A tryptophan, the only one in the target, sits on a strand near its C-terminus, at the edge of the surface considered here. The target was the epsilon subunit of F0F1 ATP synthase from an Omnitrophica bacterium, and the binder was a nanobody, numbered sequentially along its chain. Every structure and binding effect described here was predicted by computation rather than measured.

Target sequence: MEPFYELKVLTPKGAVYAGQVIHALVPAEDGFIGVLANHAPYVSSSSGGRFEVRERNDHLIKFRAGAGFFEVANNQATFFTQTWEPL

Starting nanobody: EVQLVESGGGLVQAGGSLRLSCAASGRTDNTVFMGWFRQAPGKERTFVARIYLVTDYTYYADSVKGRFTISRDNAKNTVYLQMNSLKPEDTAIYYCAAIVAPLGEPITYYWGQGTQVTVSS

A model of the two together, with the target as the first chain:
Amino acid sequence: MEPFYELKVLTPKGAVYAGQVIHALVPAEDGFIGVLANHAPYVSSSSGGRFEVRERNDHLIKFRAGAGFFEVANNQATFFTQTWEPL
Amino acid sequence: EVQLVESGGGLVQAGGSLRLSCAASGRTDNTVFMGWFRQAPGKERTFVARIYLVTDYTYYADSVKGRFTISRDNAKNTVYLQMNSLKPEDTAIYYCAAIVAPLGEPITYYWGQGTQVTVSS
Repeated sequence: MEPFYELKVLTPKGAVYAGQVIHALVPAEDGFIGVLANHAPYVSSSSGGRFEVRERNDHLIKFRAGAGFFEVANNQATFFTQTWEPL
Repeated sequence: EVQLVESGGGLVQAGGSLRLSCAASGRTDNTVFMGWFRQAPGKERTFVARIYLVTDYTYYADSVKGRFTISRDNAKNTVYLQMNSLKPEDTAIYYCAAIVAPLGEPITYYWGQGTQVTVSS
């Protein structure tokens, strides 16, 4: 079983994504970062862009995210944004 | 707590259609999506379809795309799965699921009791 973490994506209208994920491609301040389980504490602003999520069942889902910020610590990750659309 | 009750299962001939319903009750205010999973005899429970409640975006397993449609009636806290062009391999117990993400708390999954769908040749 691959290690996983919890990811939430929040907008002012409410949570638009939640799941147990093995990897996420996150549009961070200076480019894309790959986030695996047990990532060190990390916070970054984001100008938005492609956001990809690989869930525990290897299901890959792609989104276009608006600007916001990302945080992860202790296998809990949150992305705060204004918009969230499937690709 | 969220309680989920499925209905609409049954026996149907291949090529036929069924519509499943899932009524949600209890504390539903932090639900992120509702959806359907299924479990065939001797196999693991697998994803079928889900609908995100803030955006109404839908996702489907590849095996059901174009044949199944998930929808909801927000006034009734009810989610539907319209299953068309049914095949014998769609035979399974279908479970309604809700994923709940309260502020500051771990994600929690809630499951219904399941409803049997049997597709005969």

In the starting model, CDR1 and CDR2 covered the target strand from Gly14 to Ala18, and CDR2 Arg50 formed a salt bridge with target Glu55. CDR3 made backbone hydrogen bonds to target Glu6 and Lys8.

## Mutant 1: Y52I

Y52I in CDR2 ranked higher than the starting design and was carried forward. The tyrosine had rested against target Val16 and Tyr17; the isoleucine kept Val16 and met Trp84 instead. Binder Val32, Phe33 and framework Phe47 gained contacts with target Val16, Tyr17 and His59, respectively, while Val54 left target Lys13 and Thr55 left target Val16. A compact, branched hydrocarbon probably suited this nonpolar spot and let its neighbours settle.

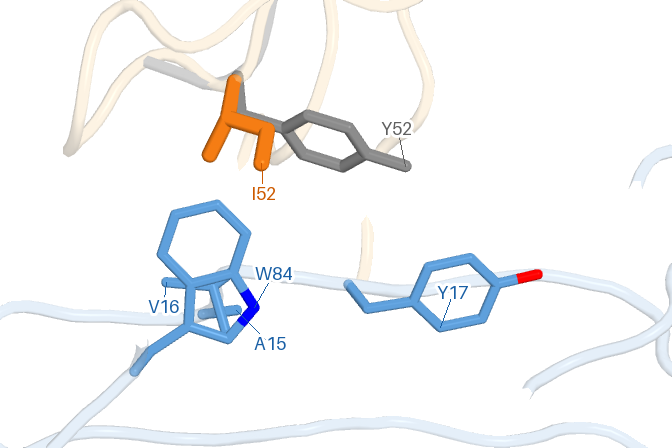
Y52I beside target Val16, Tyr17 and Trp84, with the old side chain gray, the new one orange and target residues blue. Dashes in these pictures mark polar contacts in a single prediction; a bond that most other predictions lack is treated as absent in the text.

## Mutant 2: P102D

With P102D in CDR3, the mutant ranked lower than the best design so far. Aspartate preserved the backbone hydrogen bond to target Lys8 but formed no salt bridge. Binder Val54 regained target Lys13, whereas Phe47 and Arg50 both lost target His59. Proline may have helped by stiffening the loop.

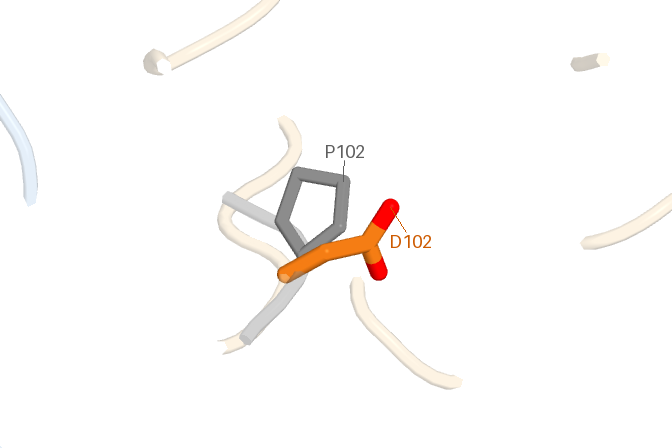
P102D, with no target residue near enough to be drawn.

## Mutant 3: N30S, L103I, E105R

Combining N30S in CDR1 with L103I and E105R in CDR3 lowered the ranking. Position 30 had no lasting contact either way, and position 103 lost a glancing touch on target Leu10. Arg105 kept the backbone bond to target Lys8, but Arg50 lost its hydrogen bond to target His59. A positive charge near the lysine may have been unfavorable, although it was not tested alone.

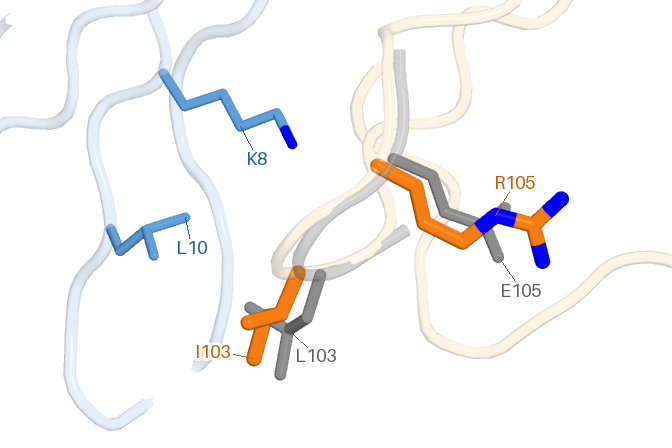
E105R and L103I near target Lys8 and Leu10.

## Mutant 4: Y59Q, P106L, I107P

Y59Q in CDR2, with P106L and I107P in CDR3, ranked far lower, and the complex could not be modelled with confidence. Tyr59 had leaned on target Ile61, and Pro106 had grazed target Glu6. Ile107 had covered target Glu6, Lys8, Ala18 and Gly19 and hydrogen-bonded to Glu6 through its backbone. Proline has no amide hydrogen to donate, making I107P a plausible suspect.

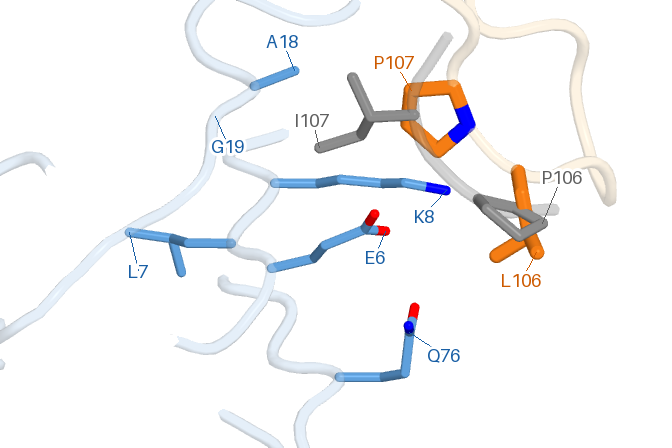
I107P and P106L laid onto the earlier pose, near target Glu6, Lys8, Ala18 and Gly19.

## Mutant 5: F33I, I99F, I107L

F33I in CDR1, plus I99F and I107L in CDR3, fell far down the ranking, with no dependable binding mode. All the original side chains had converged on target Ala18, and Phe33 had also touched target Tyr17. The replacements were still hydrophobic, which suggests that shape mattered around this small alanine.

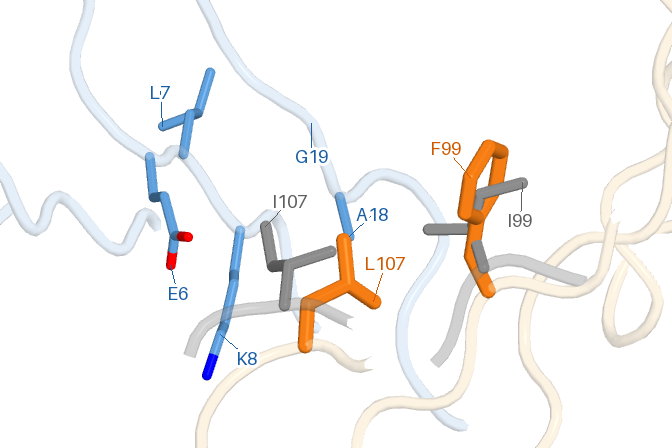
I107L and I99F placed on the earlier pose, near target Glu6, Lys8 and Ala18.

## Mutant 6: R50F, Y59S, Y109S

The mutant carrying R50F and Y59S in CDR2 and Y109S in CDR3 ranked far lower and had no reliable placement. Phenylalanine could not reproduce Arg50's salt bridge to target Glu55 or its hydrogen bond to target His59. Serine offered little to replace Tyr59 against target Ile61, while Tyr109 had only skimmed target Gly19 and Gln20. The CDR2 losses seemed the likelier cause.

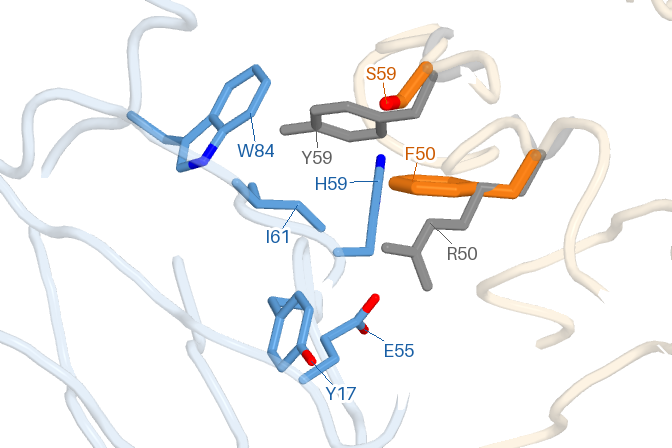
R50F and Y59S overlaid on the earlier pose, near target Glu55, His59 and Ile61.

## Mutant 7: V54E, P102D, P106K

V54E in CDR2, together with P102D and P106K in CDR3, ranked far lower, leaving the binding geometry uncertain. Val54 had lain against target Gly14, where a carboxylate might be hard to accommodate. Removing Pro102 and Pro106 together may also have loosened the loop facing target Lys8 and Glu6.

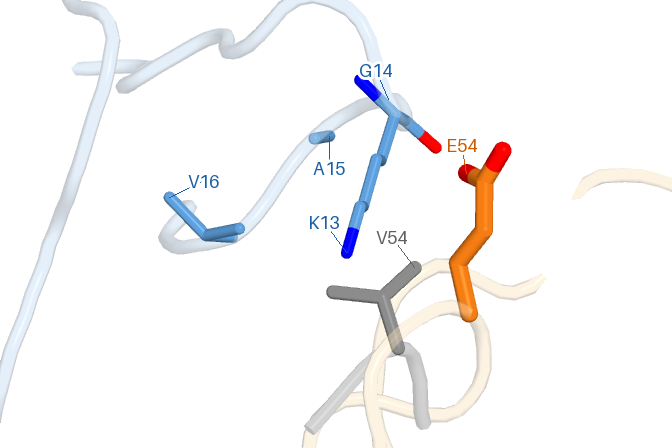
V54E beside target Lys13, Gly14, Ala15 and Val16.

## Mutant 8: Y109K

On its own, Y109K in CDR3 ranked lower. The tyrosine had brushed target Gly19 and Gln20, whereas lysine found no steady partner, and Arg50's hydrogen bond to target His59 disappeared. So little direct contact hardly explained the drop; the ring may have supported the loop.

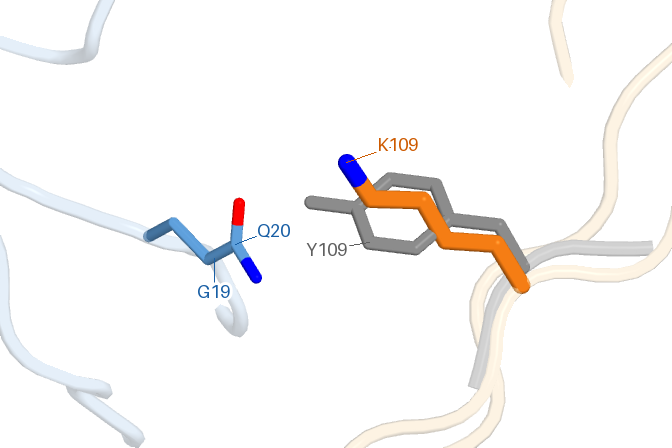
Y109K near target Gly19 and Gln20.

## Mutant 9: T55D, I99L, A101R

T55D in CDR2, with I99L and A101R in CDR3, ranked far lower and yielded no trustworthy complex. Thr55 had touched target Trp84, Ile99 target Ala18, and Ala101 target Lys8. An acid against the indole ring and a bulky cation against the lysine were both plausible liabilities.

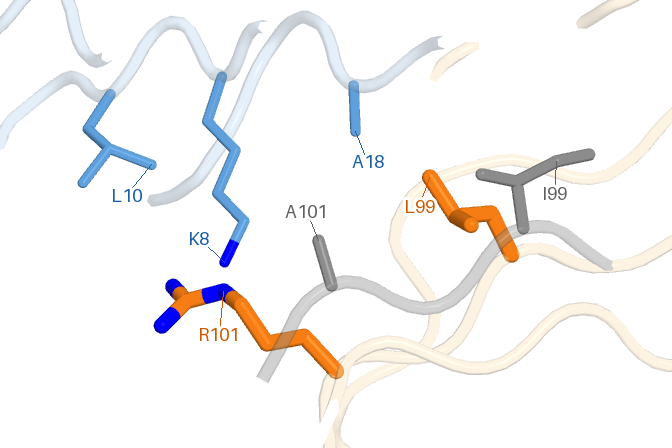
A101R and I99L laid onto the earlier pose, near target Lys8, Leu10 and Ala18.

## Mutant 10: F33W, T55V, I99L

F33W in CDR1, T55V in CDR2 and I99L in CDR3 together ranked higher, giving a new best design so far. Trp33 traded packing on target Tyr17 and Ala18 for a hydrogen bond to the Ala18 backbone, something an indole can donate and a phenyl ring cannot. Val55 stayed on target Trp84, with a methyl replacing the hydroxyl. Leu99 stayed on target Ala18, suggesting that leucine alone had not undone the previous mutant.

Elsewhere, Val54 regained target Lys13 and Tyr59 bonded to the backbone of target Lys62. Val32, Arg50 and Ile52 lost target Val16, His59 and Trp84, respectively. The gain could not be assigned to one substitution.

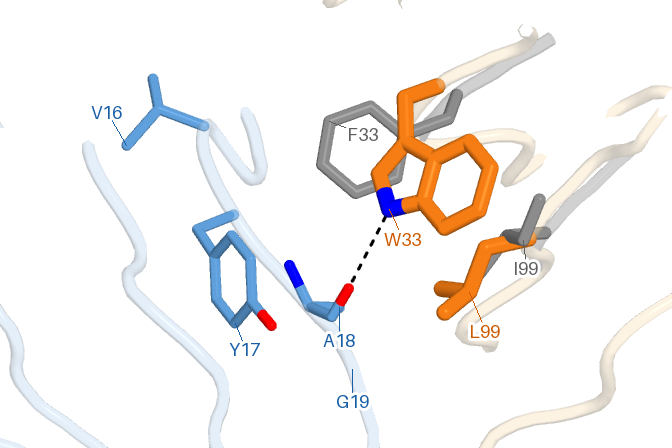
F33W and I99L beside target Tyr17 and Ala18.

## Mutant 11: R50G, Y57D, I107G

Introducing R50G and Y57D in CDR2 and I107G in CDR3 sent the ranking far lower, with no convincing docked structure. The glycines removed the salt bridge to target Glu55 and the side-chain packing over target Glu6 and Gly19. Aspartate was probably also a poor substitute for the Tyr57 ring against target Trp84 and Pro86.

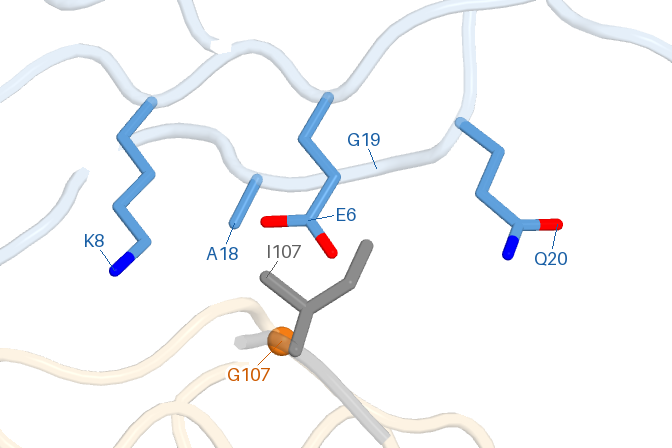
I107G placed on the earlier pose, near target Glu6, Ala18 and Gly19.

## Mutant 12: V54L, V55Q, P106I

V54L and V55Q in CDR2, with P106I in CDR3, ranked lower. Leu54 kept target Lys13 and Gly14 but lost Val16. Gln55 exchanged packing on target Trp84 for a hydrogen bond to its backbone and contact with Val16, and Ile106 settled onto target Glu6. Tyr59 gained target Pro86 but lost the Lys62 bond, while Ile107 gained target Gln20. The new contacts perhaps failed to compensate for the short valines' fit or the proline's rigidity.

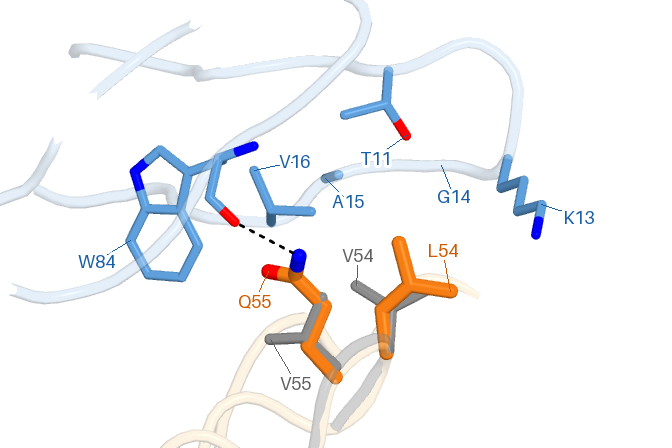
V54L and V55Q near target Lys13, Gly14, Val16 and Trp84.

## Mutant 13: P102D

In this newer background, P102D left the ranking about level and was not kept. The backbone hydrogen bond to target Lys8 gave way to a faint touch. The contacts did not explain why it cost less than before, but in neither background did the nearby lysine make aspartate an improvement.

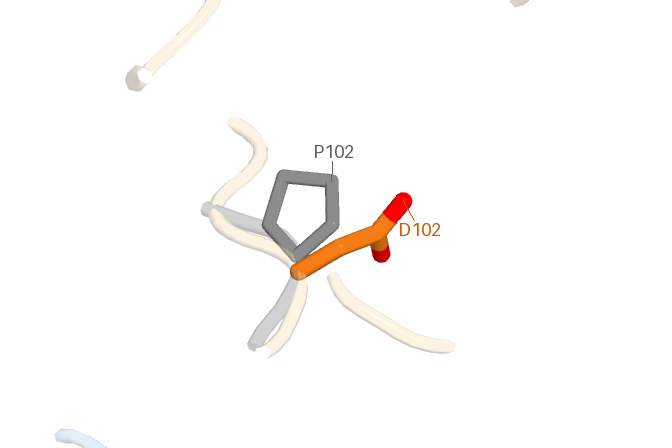
P102D, with no target residue within drawing range.

## Mutant 14: W33F, D56G, L99T, L103I

W33F in CDR1, D56G in CDR2, and L99T and L103I in CDR3 ranked higher and became the best design so far. The restored Phe33 packed against target Tyr17, giving up the bond to Ala18, which the smaller Thr99 still touched. Positions 56 and 103 had no lasting contact before or after.

Val32, Ile52 and Ala101 regained target Val16, Trp84 and Lys8, respectively. Meanwhile Tyr59, Ile107 and Tyr109 lost hydrogen bonds involving backbone atoms, with target Lys62, Glu6 and Gln20. Closer packing may have outweighed those bonds, or Gly56 may have eased the CDR2 turn; the effects were not separated.

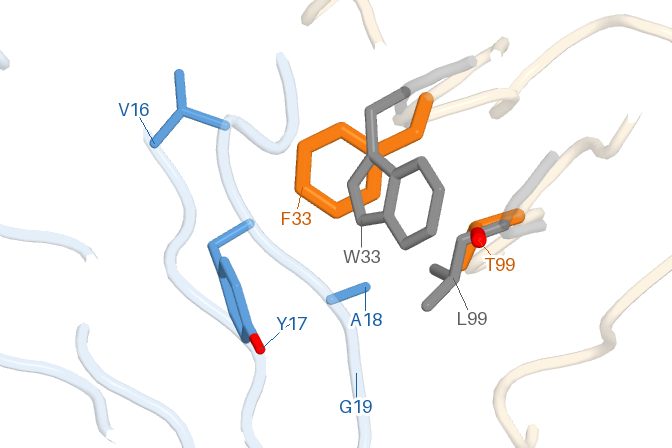
W33F and L99T beside target Tyr17 and Ala18.

## Mutant 15: Y59R, T99V, G104S

Y59R in CDR2, with T99V and G104S in CDR3, ranked far lower, and its position on the target was unresolved. Arginine replaced a ring lying against target Ile61 with a flexible, charged chain. Valine at target Ala18 was a milder change, while serine may have constrained the loop where Gly104 had grazed target Lys8.

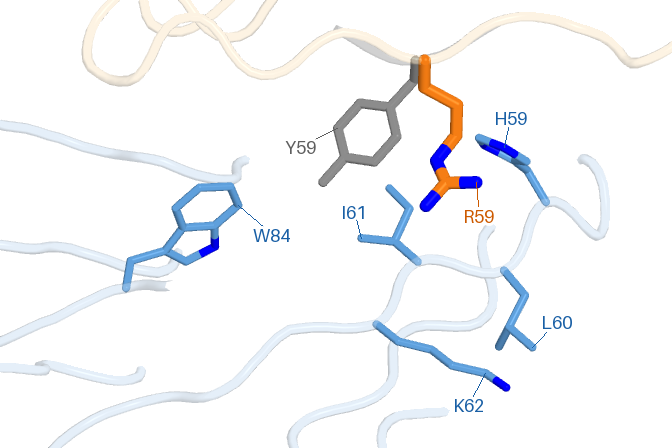
Y59R overlaid on the earlier pose, near target His59, Ile61 and Lys62.

## Mutant 16: V32R, I52V, Y59L, P102L

A mutant with V32R in CDR1, I52V and Y59L in CDR2, and P102L in CDR3 ranked far lower, without a credible bound model. Val32 had nestled along target Ala15 to Ala18, probably leaving little room for arginine. The other substitutions shortened the side chain meeting target Val16 and Trp84, removed the ring at target Ile61, and replaced the proline bonded to target Lys8.

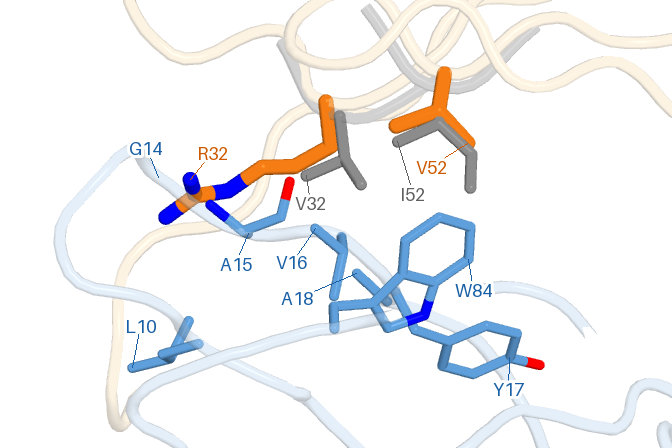
V32R and I52V laid onto the earlier pose, near target Ala15, Val16, Tyr17 and Trp84.

## Mutant 17: F33I, Y57R, A101D, Y109L

F33I in CDR1, Y57R in CDR2, and A101D and Y109L in CDR3 ranked far lower, and no pose could be trusted. The mutant lost rings that had met target Tyr17 (Phe33), met Trp84 and Pro86 (Tyr57), and skirted Glu6, Gly19 and Gln20 (Tyr109). Any attraction between Asp101 and target Lys8, which alanine had touched, was apparently insufficient.

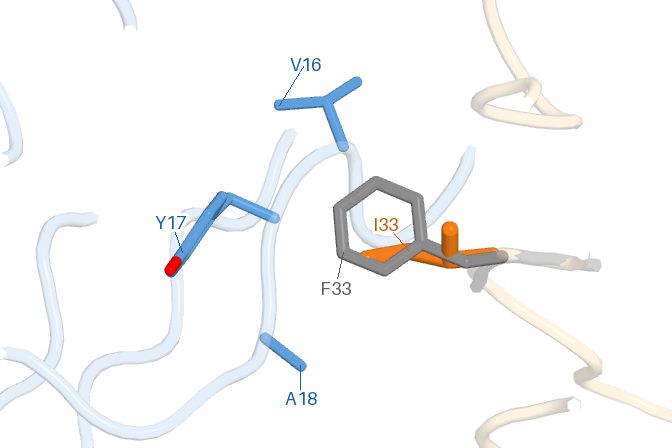
F33I beside target Val16, Tyr17 and Ala18.

## What the target wants from a binder

Mutant 14 was the best overall. It ranked far higher than the start, with a confidently predicted interface, and carried Y52I, T55V, D56G, I99T and L103I.

Final nanobody: EVQLVESGGGLVQAGGSLRLSCAASGRTDNTVFMGWFRQAPGKERTFVARIILVVGYTYYADSVKGRFTISRDNAKNTVYLQMNSLKPEDTAIYYCAATVAPIGEPITYYWGQGTQVTVSS

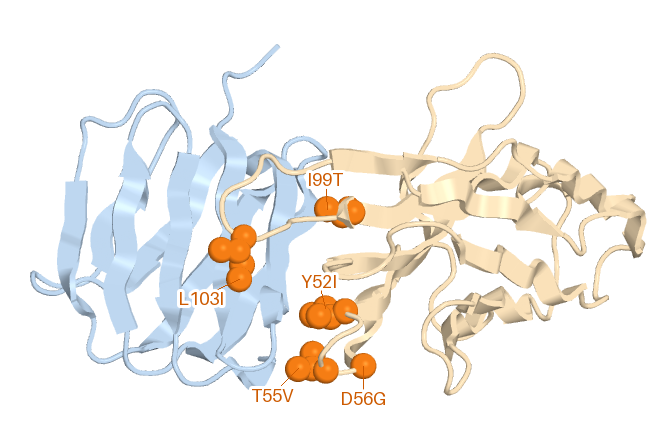
The final complex, target pale blue and binder pale orange, with side chains that differ from the start as orange spheres.

The predictions favored compact hydrophobic side chains at binder positions 32, 52, 54 and 55, covering target Lys13 to Ala18 and Trp84. Isoleucine at 52 was the only improvement demonstrated in isolation. The higher-ranking designs had an aromatic ring at 33 near target Tyr17, Tyr57 against target Trp84 and Pro86, and Tyr59 against target Ile61. Arg50 supplied the salt bridge to target Glu55.

In CDR3, the models favored a small residue at 101 and backbone hydrogen bonds from 102 and 105 to target Lys8, with Ile107 lying across target Glu6, Lys8, Ala18 and Gly19. Position 99 accepted isoleucine, leucine or threonine against target Ala18, and Tyr109 was preferred to lysine.

The predictions argued against putting charges on the packing positions, removing Arg50 or the interface rings, and replacing Ile107 or the CDR3 prolines. Most of those warnings came from combined substitutions, so they applied more firmly to the combinations than to any single position.